Biochemist: The target is bacterial archemetzincin: MRMENPRYAYNDTRCQYNSKLILKHLLDRNFQDSFRLIGVTPVDLYVPILKYVFGLAQIQGKCSIISLHRLYPMFYDQPSNPDLLLARVEKTALHELGHTLGLTHCRDRRCVMYSSTRIEDTDLKQPDFCCTCFELFQWYLKKFLHQSF

The starting nanobody is: QVQLVESGGGLVQAGDSLRLACAASGIISSILGMGWFRQAPGKEREYIARIFKRGDRTYYADSVKGRYTISRDNAKNTAYLQMNSLKPEDTANYYCAALFLVFPEDFLVLRNYWGQGTQVTVSS

Predicted starting complex, target first:
């Protein structure tokens, strides 16, 4: 399955793609056989009040998106590093997944729900929830798993 | 696609132990967690144990805490449930469930999967 070319979301002045428009587009697609969906795009994303975002999610919703654009080590003039890319993708995906289940940002810098405003934030946090966020994640997950039967 | 297969159920005496296994197969990009539910006849499903991606993160229902231990073998994509000091009240159909991220090309899809169940019967 491939995402459509998001030209409809492109902003010429910013040379970036409006993440809210892409997310709305994904919501119109039928994904009846999935619990949660995370779209993965190579393009650079923004929301109006920020210079860029790594992703965007519905709070307590089905859909989110993440961008690879600023996760590549090569974006920061570093050599290609597939393991680092995958680690960054995992953390970014888990973060947006947490939002779709209802979690909000966490103040613990090591928690995956910590708000990453720069790639260093993503690199320093763990691909795991802190104790508090983990309890909330379990609570939301338990609720949805019972309903998925 | 992804399949979960439970094994290890059977008939045992009160006080005995059993070890259940849940093996996941198919195309899996990341296992977020694996867990166990049980359902006795005429009762609601009970979520009894879960192990998260990092094996030091576990959950147990109060009804089994201290008697059951969940573990996993990431190389085999298998979760285990060690059940000790079994009681007749533990008689139920035990279901494995797992939450996976799978990679169809441009998407990470979070899906939950269920096994068919394995029966555990504990006689007094």
């Amino acid at each position: 399955m491939r995402m459509e070319n998001p030209r409809y979301a492109y902003n010429d002045t910013r040379c970036q793609y409006n993440s809210k428009l892409i997310l709305k587009h994904l919501l119109d697609r039928n994904f009846q056989d999935s619990f949660r969906l995370i779209g993965v795009t190579p393009v650079d994303l923004y929301v109006p009040i920020l210079k860029y975002v790594f992703g965007l999610a519905q709070i307590q919703g089905k859909c989110s998106i993440i961008s690879l654009h600023r996760l590549y080590p090569m974006f920061y003039d570093q050599p290609s590093n597939p393991d680092l890319l995958l680690a960054r993708v995992e953390k970014t995906a888990l973060h947006e997944l947490g939002h779709t289940l209802g979690l909000t940002h966490c103040r613990d810098r090591r928690c995956v729900m910590y708000s990453s405003t720069r790639i260093e934030d993503t690199d320093l946090k763990q691909p795991d929830f802190c104790c508090t966020c983990f309890e909330l994640f379990q609570w939301y997950l338990k609720k949805f798993l019972h309903q998925s039967f | 696609q992804v399949q979960l297969v439970e094994s290890g159920g059977g008939l045992v005496q009160a006080g005995d132990s059993l070890r259940l296994a849940c093996a996941a197969s198919g195309i899996i990009s990341s296992i977020l967690g694996m867990g166990w539910f049980r359902q006795a006849p005429g009762k609601e499903r009970e979520y009894i144990a879960r192990i998260f991606k990092r094996g030091d993160r576990t959950y147990y229902a109060d009804s089994v805490k201290g008697r059951y231990t969940i573990s996993r073998d990431n190389a085999k994509n298998t979760a285990y449930l060690q059940m000790n000091s079994l009681k007749p009240e533990d008689t139920a159909n035990y279901y494995c469930a797992a939450l996976f991220l799978v990679f169809p090309e441009d998407f990470l899809v979070l899906r939950n999967y269920w096994g068919q169940g394995t029966q555990v019967t504990v006689s007094s």

Where do they meet?

Structural biologist: Numbering each chain sequentially, the nanobody's CDR3 runs along the target's strand around Ile38 and its N-terminus, while CDR1 and CDR2 face helices bearing Glu90, Leu94 and Phe134 and a loop around Asp128. All structures and outcomes here are computed, with no experiment behind them.

Biochemist: What does Y59S do, in CDR2?

Structural biologist: It gives a better predicted binder and is kept. Tyr59 only grazes target Gln138 and Lys142, and serine makes no lasting contact. Binder Asp56 also stops sitting near target Asp128, so reduced charge repulsion may contribute.

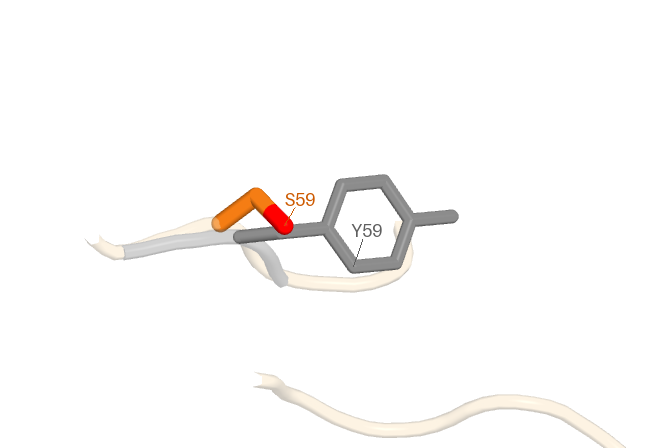
Y59S, with the old side chain gray and the new one orange; target residues, blue in these close-ups, are too distant to appear. In every panel, a dashed line is a polar contact in that particular model; some don't hold up in repeat predictions, and the text doesn't count them.

Biochemist: And R57K, in the same loop?

Structural biologist: That is a poorer predicted binder than the best design so far. Arg57 forms a salt bridge with target Asp128, hydrogen-bonds to the Phe129 backbone and rests against Phe134. Lysine retains only the Phe134 contact, suggesting that arginine's reach and branched tip matter beyond its charge.

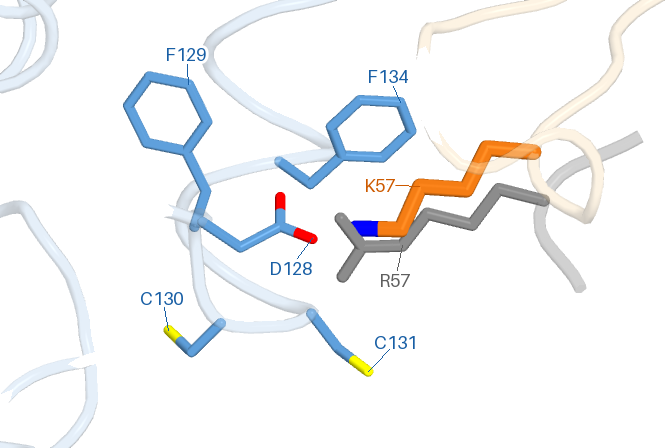
R57K beside target Asp128, Phe129 and Phe134.

Biochemist: What about K53M+E105G, in CDR2 and CDR3?

Structural biologist: It is a comparable predicted binder, so neither substitution is kept. Lys53's salt bridge to target Glu90 and hydrogen bond to the Pro127 backbone disappear, as does Glu105's salt bridge to target Arg2. Those links appear dispensable here.

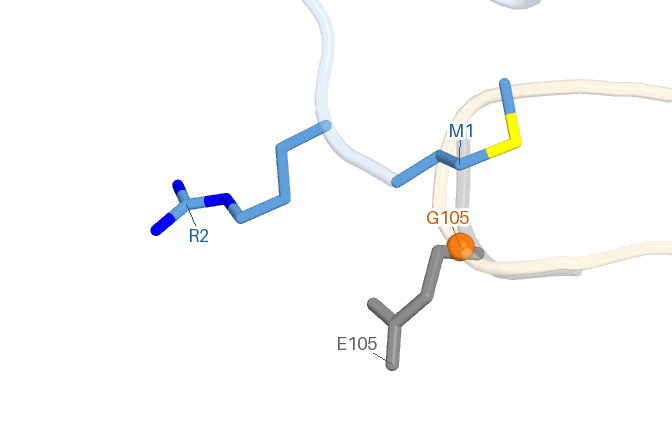
E105G near target Met1 and Arg2.

Biochemist: How does N112D fare, in CDR3?

Structural biologist: The result is a poorer predicted binder. Aspartate preserves asparagine's hydrogen bond to the backbone of target Phe149 and adds packing on Ser148 and Phe149, so the contacts don't explain it. A negative charge may be unwelcome near the target's C-terminal carboxylate.

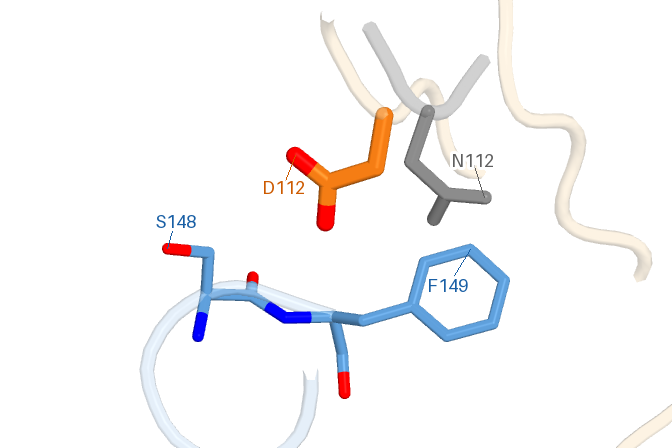
N112D with target Ser148 and Phe149.

Biochemist: Take L99Y+E105D, both in CDR3.

Structural biologist: A far poorer predicted binder results, with no reliable docking. Beforehand, Leu99 nestles against target Leu141, Leu145 and Phe149, while Glu105 pairs with Arg2. Tyrosine may be too bulky for that hydrophobic patch, but neither substitution is seen alone.

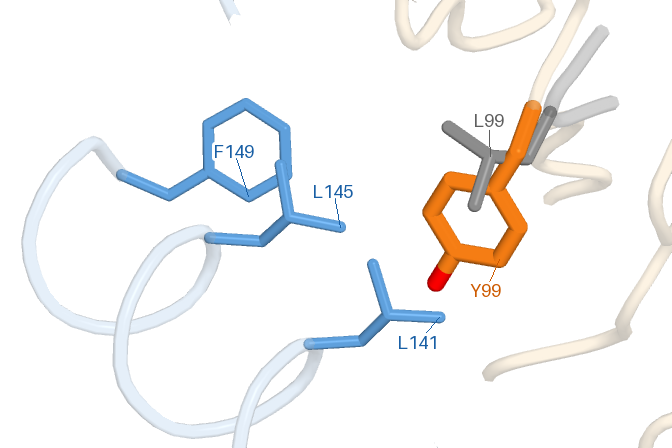
L99Y and target Leu141, Leu145 and Phe149.

Biochemist: What happens with F103I, also in CDR3?

Structural biologist: It is neither a better nor a poorer predicted binder, and Phe103 stays. Isoleucine gives up the ring's contact with target Val40, which therefore seems to contribute little.

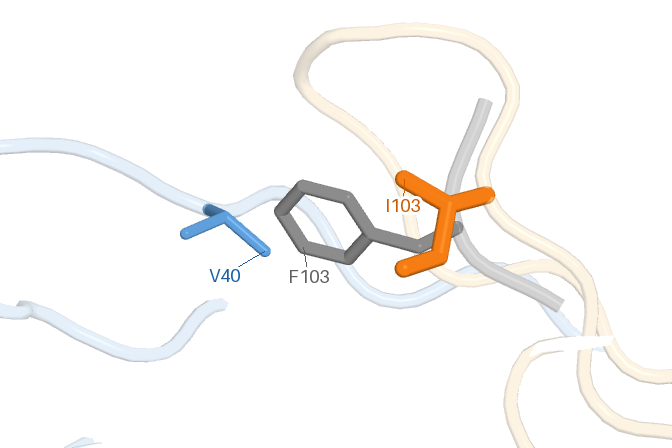
F103I near target Val40.

Biochemist: Back in CDR2, what about K53R?

Structural biologist: This step yields a better predicted binder and carries forward. Arginine maintains lysine's links to target Glu90 and Pro127, adds a salt bridge to Asp128 and lies against Leu94. Its longer, broader side chain probably spans this site better. Binder Leu32 also gains contact with target Leu97.

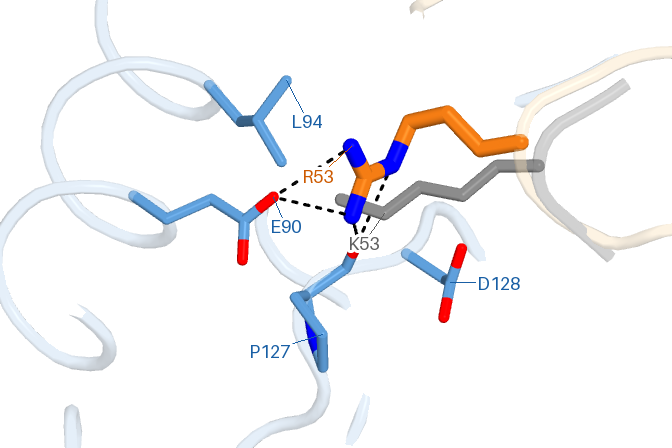
K53R among target Glu90, Leu94, Pro127 and Asp128.

Biochemist: And R57K+F107G, across CDR2 and CDR3?

Structural biologist: That is a much poorer predicted binder, and its placement becomes uncertain. Phe107 ordinarily fills a largely hydrophobic pocket involving target Met3, Leu26, Phe31 and Leu37, which glycine cannot fill. R57K alone is less damaging, so losing the ring probably adds to the harm.

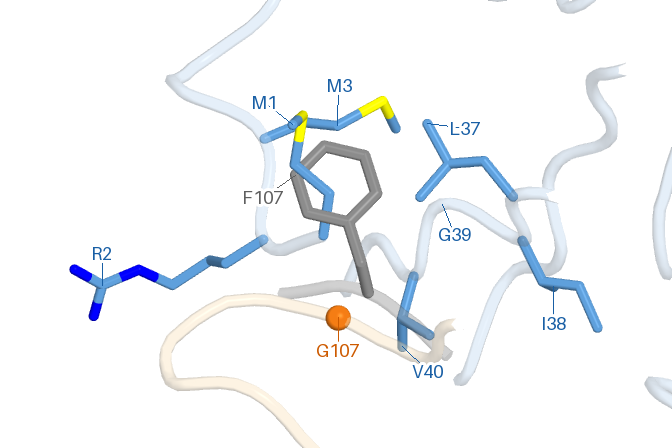
F107G with target Met1 to Met3 and Leu37 to Val40.

Biochemist: What comes of L32V+N112T, in CDR1 and CDR3?

Structural biologist: It makes a far poorer predicted binder. Position 32 trades target Leu97 for Phe137, and threonine loses Asn112's hydrogen bonds to the backbone of target Gln147 and Phe149. Other contacts with the target's tail vanish too. Both new side chains branch near the backbone and may fit awkwardly, but their effects can't be separated.

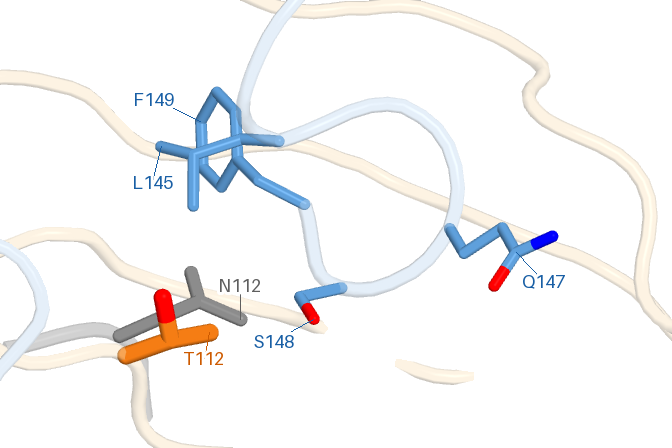
N112T beside target Leu145, Gln147, Ser148 and Phe149.

Biochemist: How about the CDR3 neighbors, D106L+F107L?

Structural biologist: Together they give a markedly poorer predicted binder. Asp106 hydrogen-bonds to the backbone of target Met1, Met3 and Val40; leucine holds only the Val40 link. Leu107 reaches just Phe31 in the pocket that phenylalanine fills. Either loss could loosen the loop's grip.

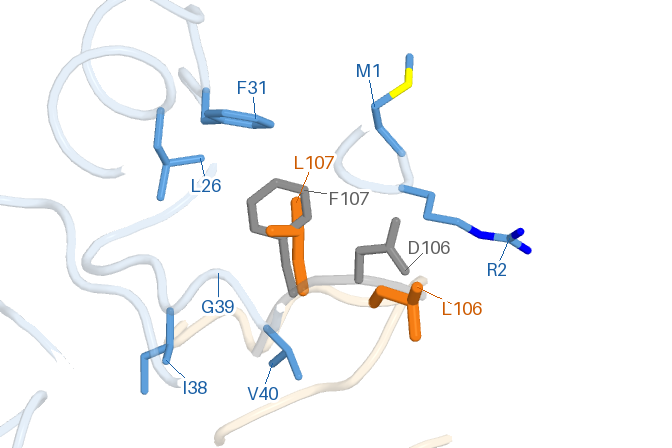
D106L+F107L with target Met1, Arg2, Leu26, Phe31 and Val40.

Biochemist: And E105I by itself?

Structural biologist: It is an equally good predicted binder and isn't adopted. Isoleucine leans on target Arg2 but loses glutamate's salt bridge to it and hydrogen bond to Met1. Apparently this position needs no charge.

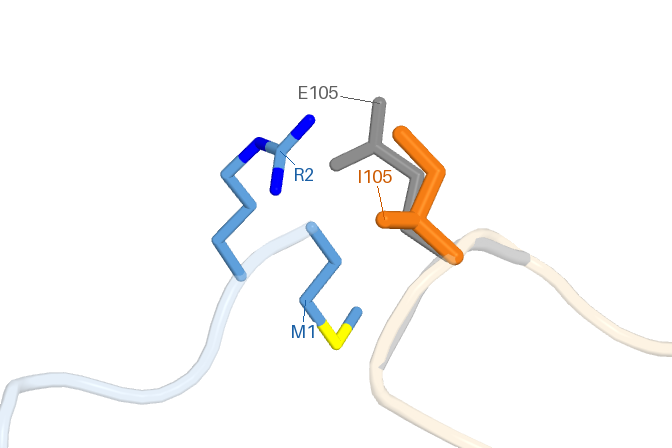
E105I next to target Met1 and Arg2.

Biochemist: What does L99I+D106V do to CDR3?

Structural biologist: The design becomes a far poorer predicted binder. Isoleucine still meets target Leu141 and Leu145 but misses Phe149. Valine stays against target Arg2 and Met3, yet loses the hydrogen bonds to Met1 and Met3. As with leucine at 106, that may weaken the hold on the N-terminus, though position 99 could share the blame.

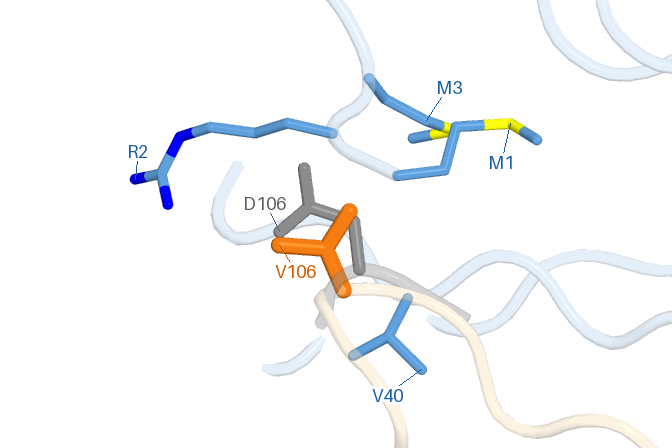
D106V with target Met1, Arg2, Met3 and Val40.

Biochemist: Consider F52Y+P104R, in CDR2 and CDR3.

Structural biologist: The pair makes a better predicted binder, and both are retained. Tyr52 preserves packing on target Phe134, Gln138 and Phe149, loses Phe137 and adds a hydrogen bond to Gln138. Arg104 merely brushes target Met1, where proline had rested. The new hydroxyl is a plausible contributor, but it isn't isolated, and its bond doesn't persist in later models.

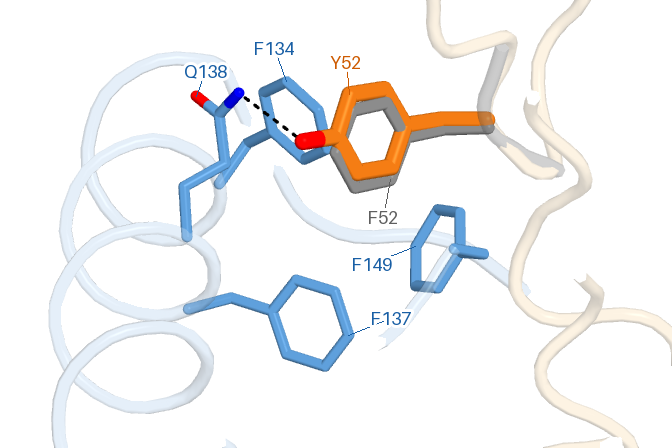
F52Y among target Phe134, Phe137, Gln138 and Phe149.

Biochemist: What about S29L+G55Q, in CDR1 and CDR2?

Structural biologist: A better predicted binder emerges, becoming the best design so far. Ser29 hardly reaches target Glu90, whereas leucine lies against Val89 and Glu90, and binder Ser30 packs onto Glu90 too. Position 55 makes no lasting contact either way. Covering more helix surface may help, although glutamine could act indirectly.

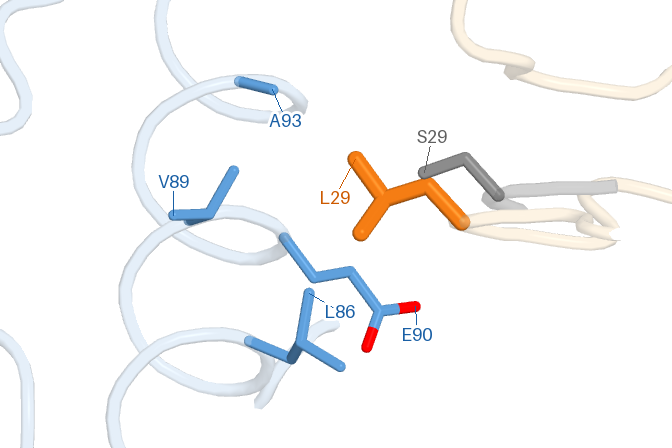
S29L facing target Leu86, Val89, Glu90 and Ala93.

Biochemist: And L108P, in CDR3?

Structural biologist: That gives a much poorer predicted binder. Proline keeps leucine's packing on target Ile38 and Val40, and even a backbone hydrogen bond with Ile38. However, binder Glu105 loses packing on the target's N-terminus, and Asp106 its bond to Met1. Proline's rigid ring and missing amide hydrogen probably disturb this stretch.

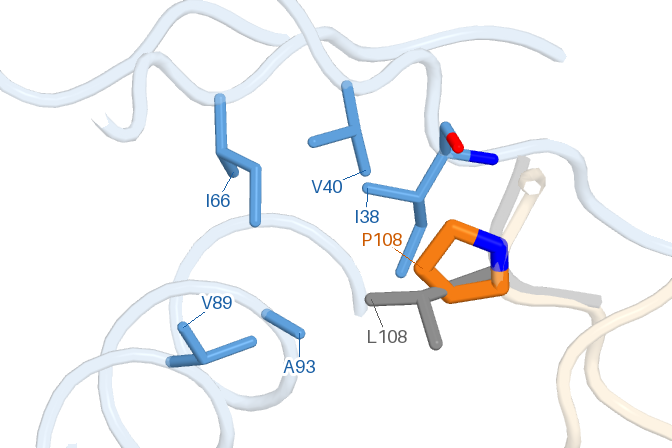
L108P with target Ile38, Val40, Ile66, Val89 and Ala93.

Biochemist: How does R53M+E105G compare?

Structural biologist: As a predicted binder it is about level, so neither substitution is taken up. Methionine exchanges arginine's polar links to target Glu90 and Pro127 for packing on Leu94 and Phe129, while staying against Asp128. Glycine again drops the Arg2 salt bridge. Packing may substitute for charge at position 53.

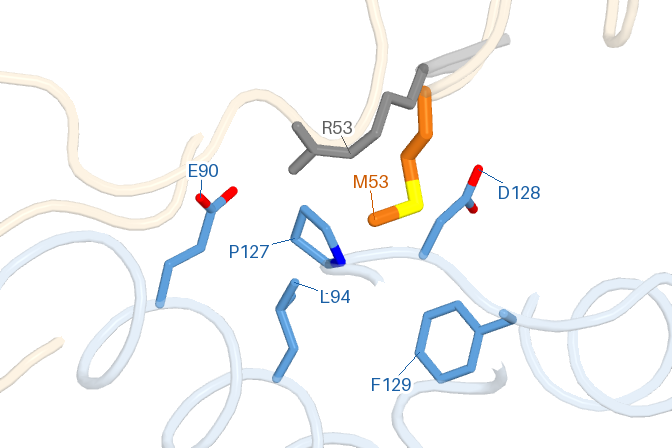
R53M among target Glu90, Leu94, Pro127, Asp128 and Phe129.

Biochemist: What about N112H, in CDR3?

Structural biologist: It is a similar predicted binder, and Asn112 remains. Histidine swaps a hydrogen bond to target Ser148 for packing on Leu145, so that particular bond seems replaceable.

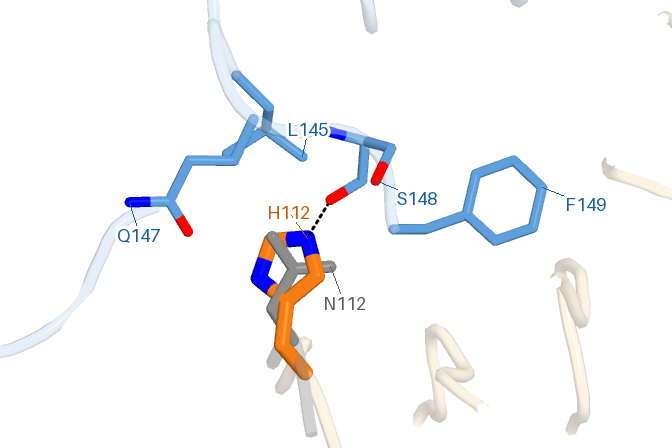
N112H near target Leu145, Gln147, Ser148 and Phe149.

Biochemist: Which design comes out best overall?

Structural biologist: The one carrying S29L+F52Y+K53R+G55Q+Y59S+P104R. It is a far better predicted binder than the start, with a confidently modelled interface.

Its sequence is: QVQLVESGGGLVQAGDSLRLACAASGIILSILGMGWFRQAPGKEREYIARIYRRQDRTSYADSVKGRYTISRDNAKNTAYLQMNSLKPEDTANYYCAALFLVFREDFLVLRNYWGQGTQVTVSS

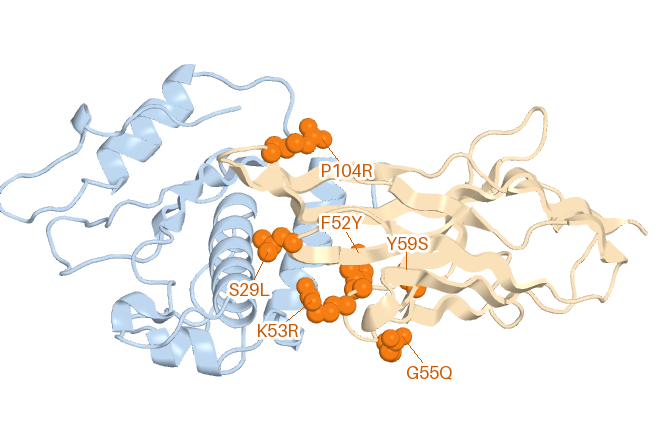
The final complex, with the target pale blue, the binder pale orange and side chains that differ from the start as orange spheres.

Biochemist: So what does this target want from a binder?

Structural biologist: The predictions favor a CDR3 that pairs with the target's strand and N-terminus, with binder Asp106 hydrogen-bonding, Phe107 filling the hydrophobic pocket and Leu108 lying along Ile38. Binder Leu99 suits the patch around target Leu141, and Leu32 the neighboring helices, although the evidence for positions 32, 99, 106 and 107 comes from paired substitutions.

Near target Asp128, they favor arginine over lysine at binder positions 53 and 57, with methionine apparently tolerated at 53. They also favor a small serine at 59 and, less certainly, leucine at 29 and tyrosine at 52. Position 103 accepts isoleucine, 105 needs no salt bridge, and 112 takes asparagine or histidine. They argue against proline at 108 and aspartate at 112, and suggest caution about shrinking Phe107, making 106 hydrophobic or reshaping Leu99.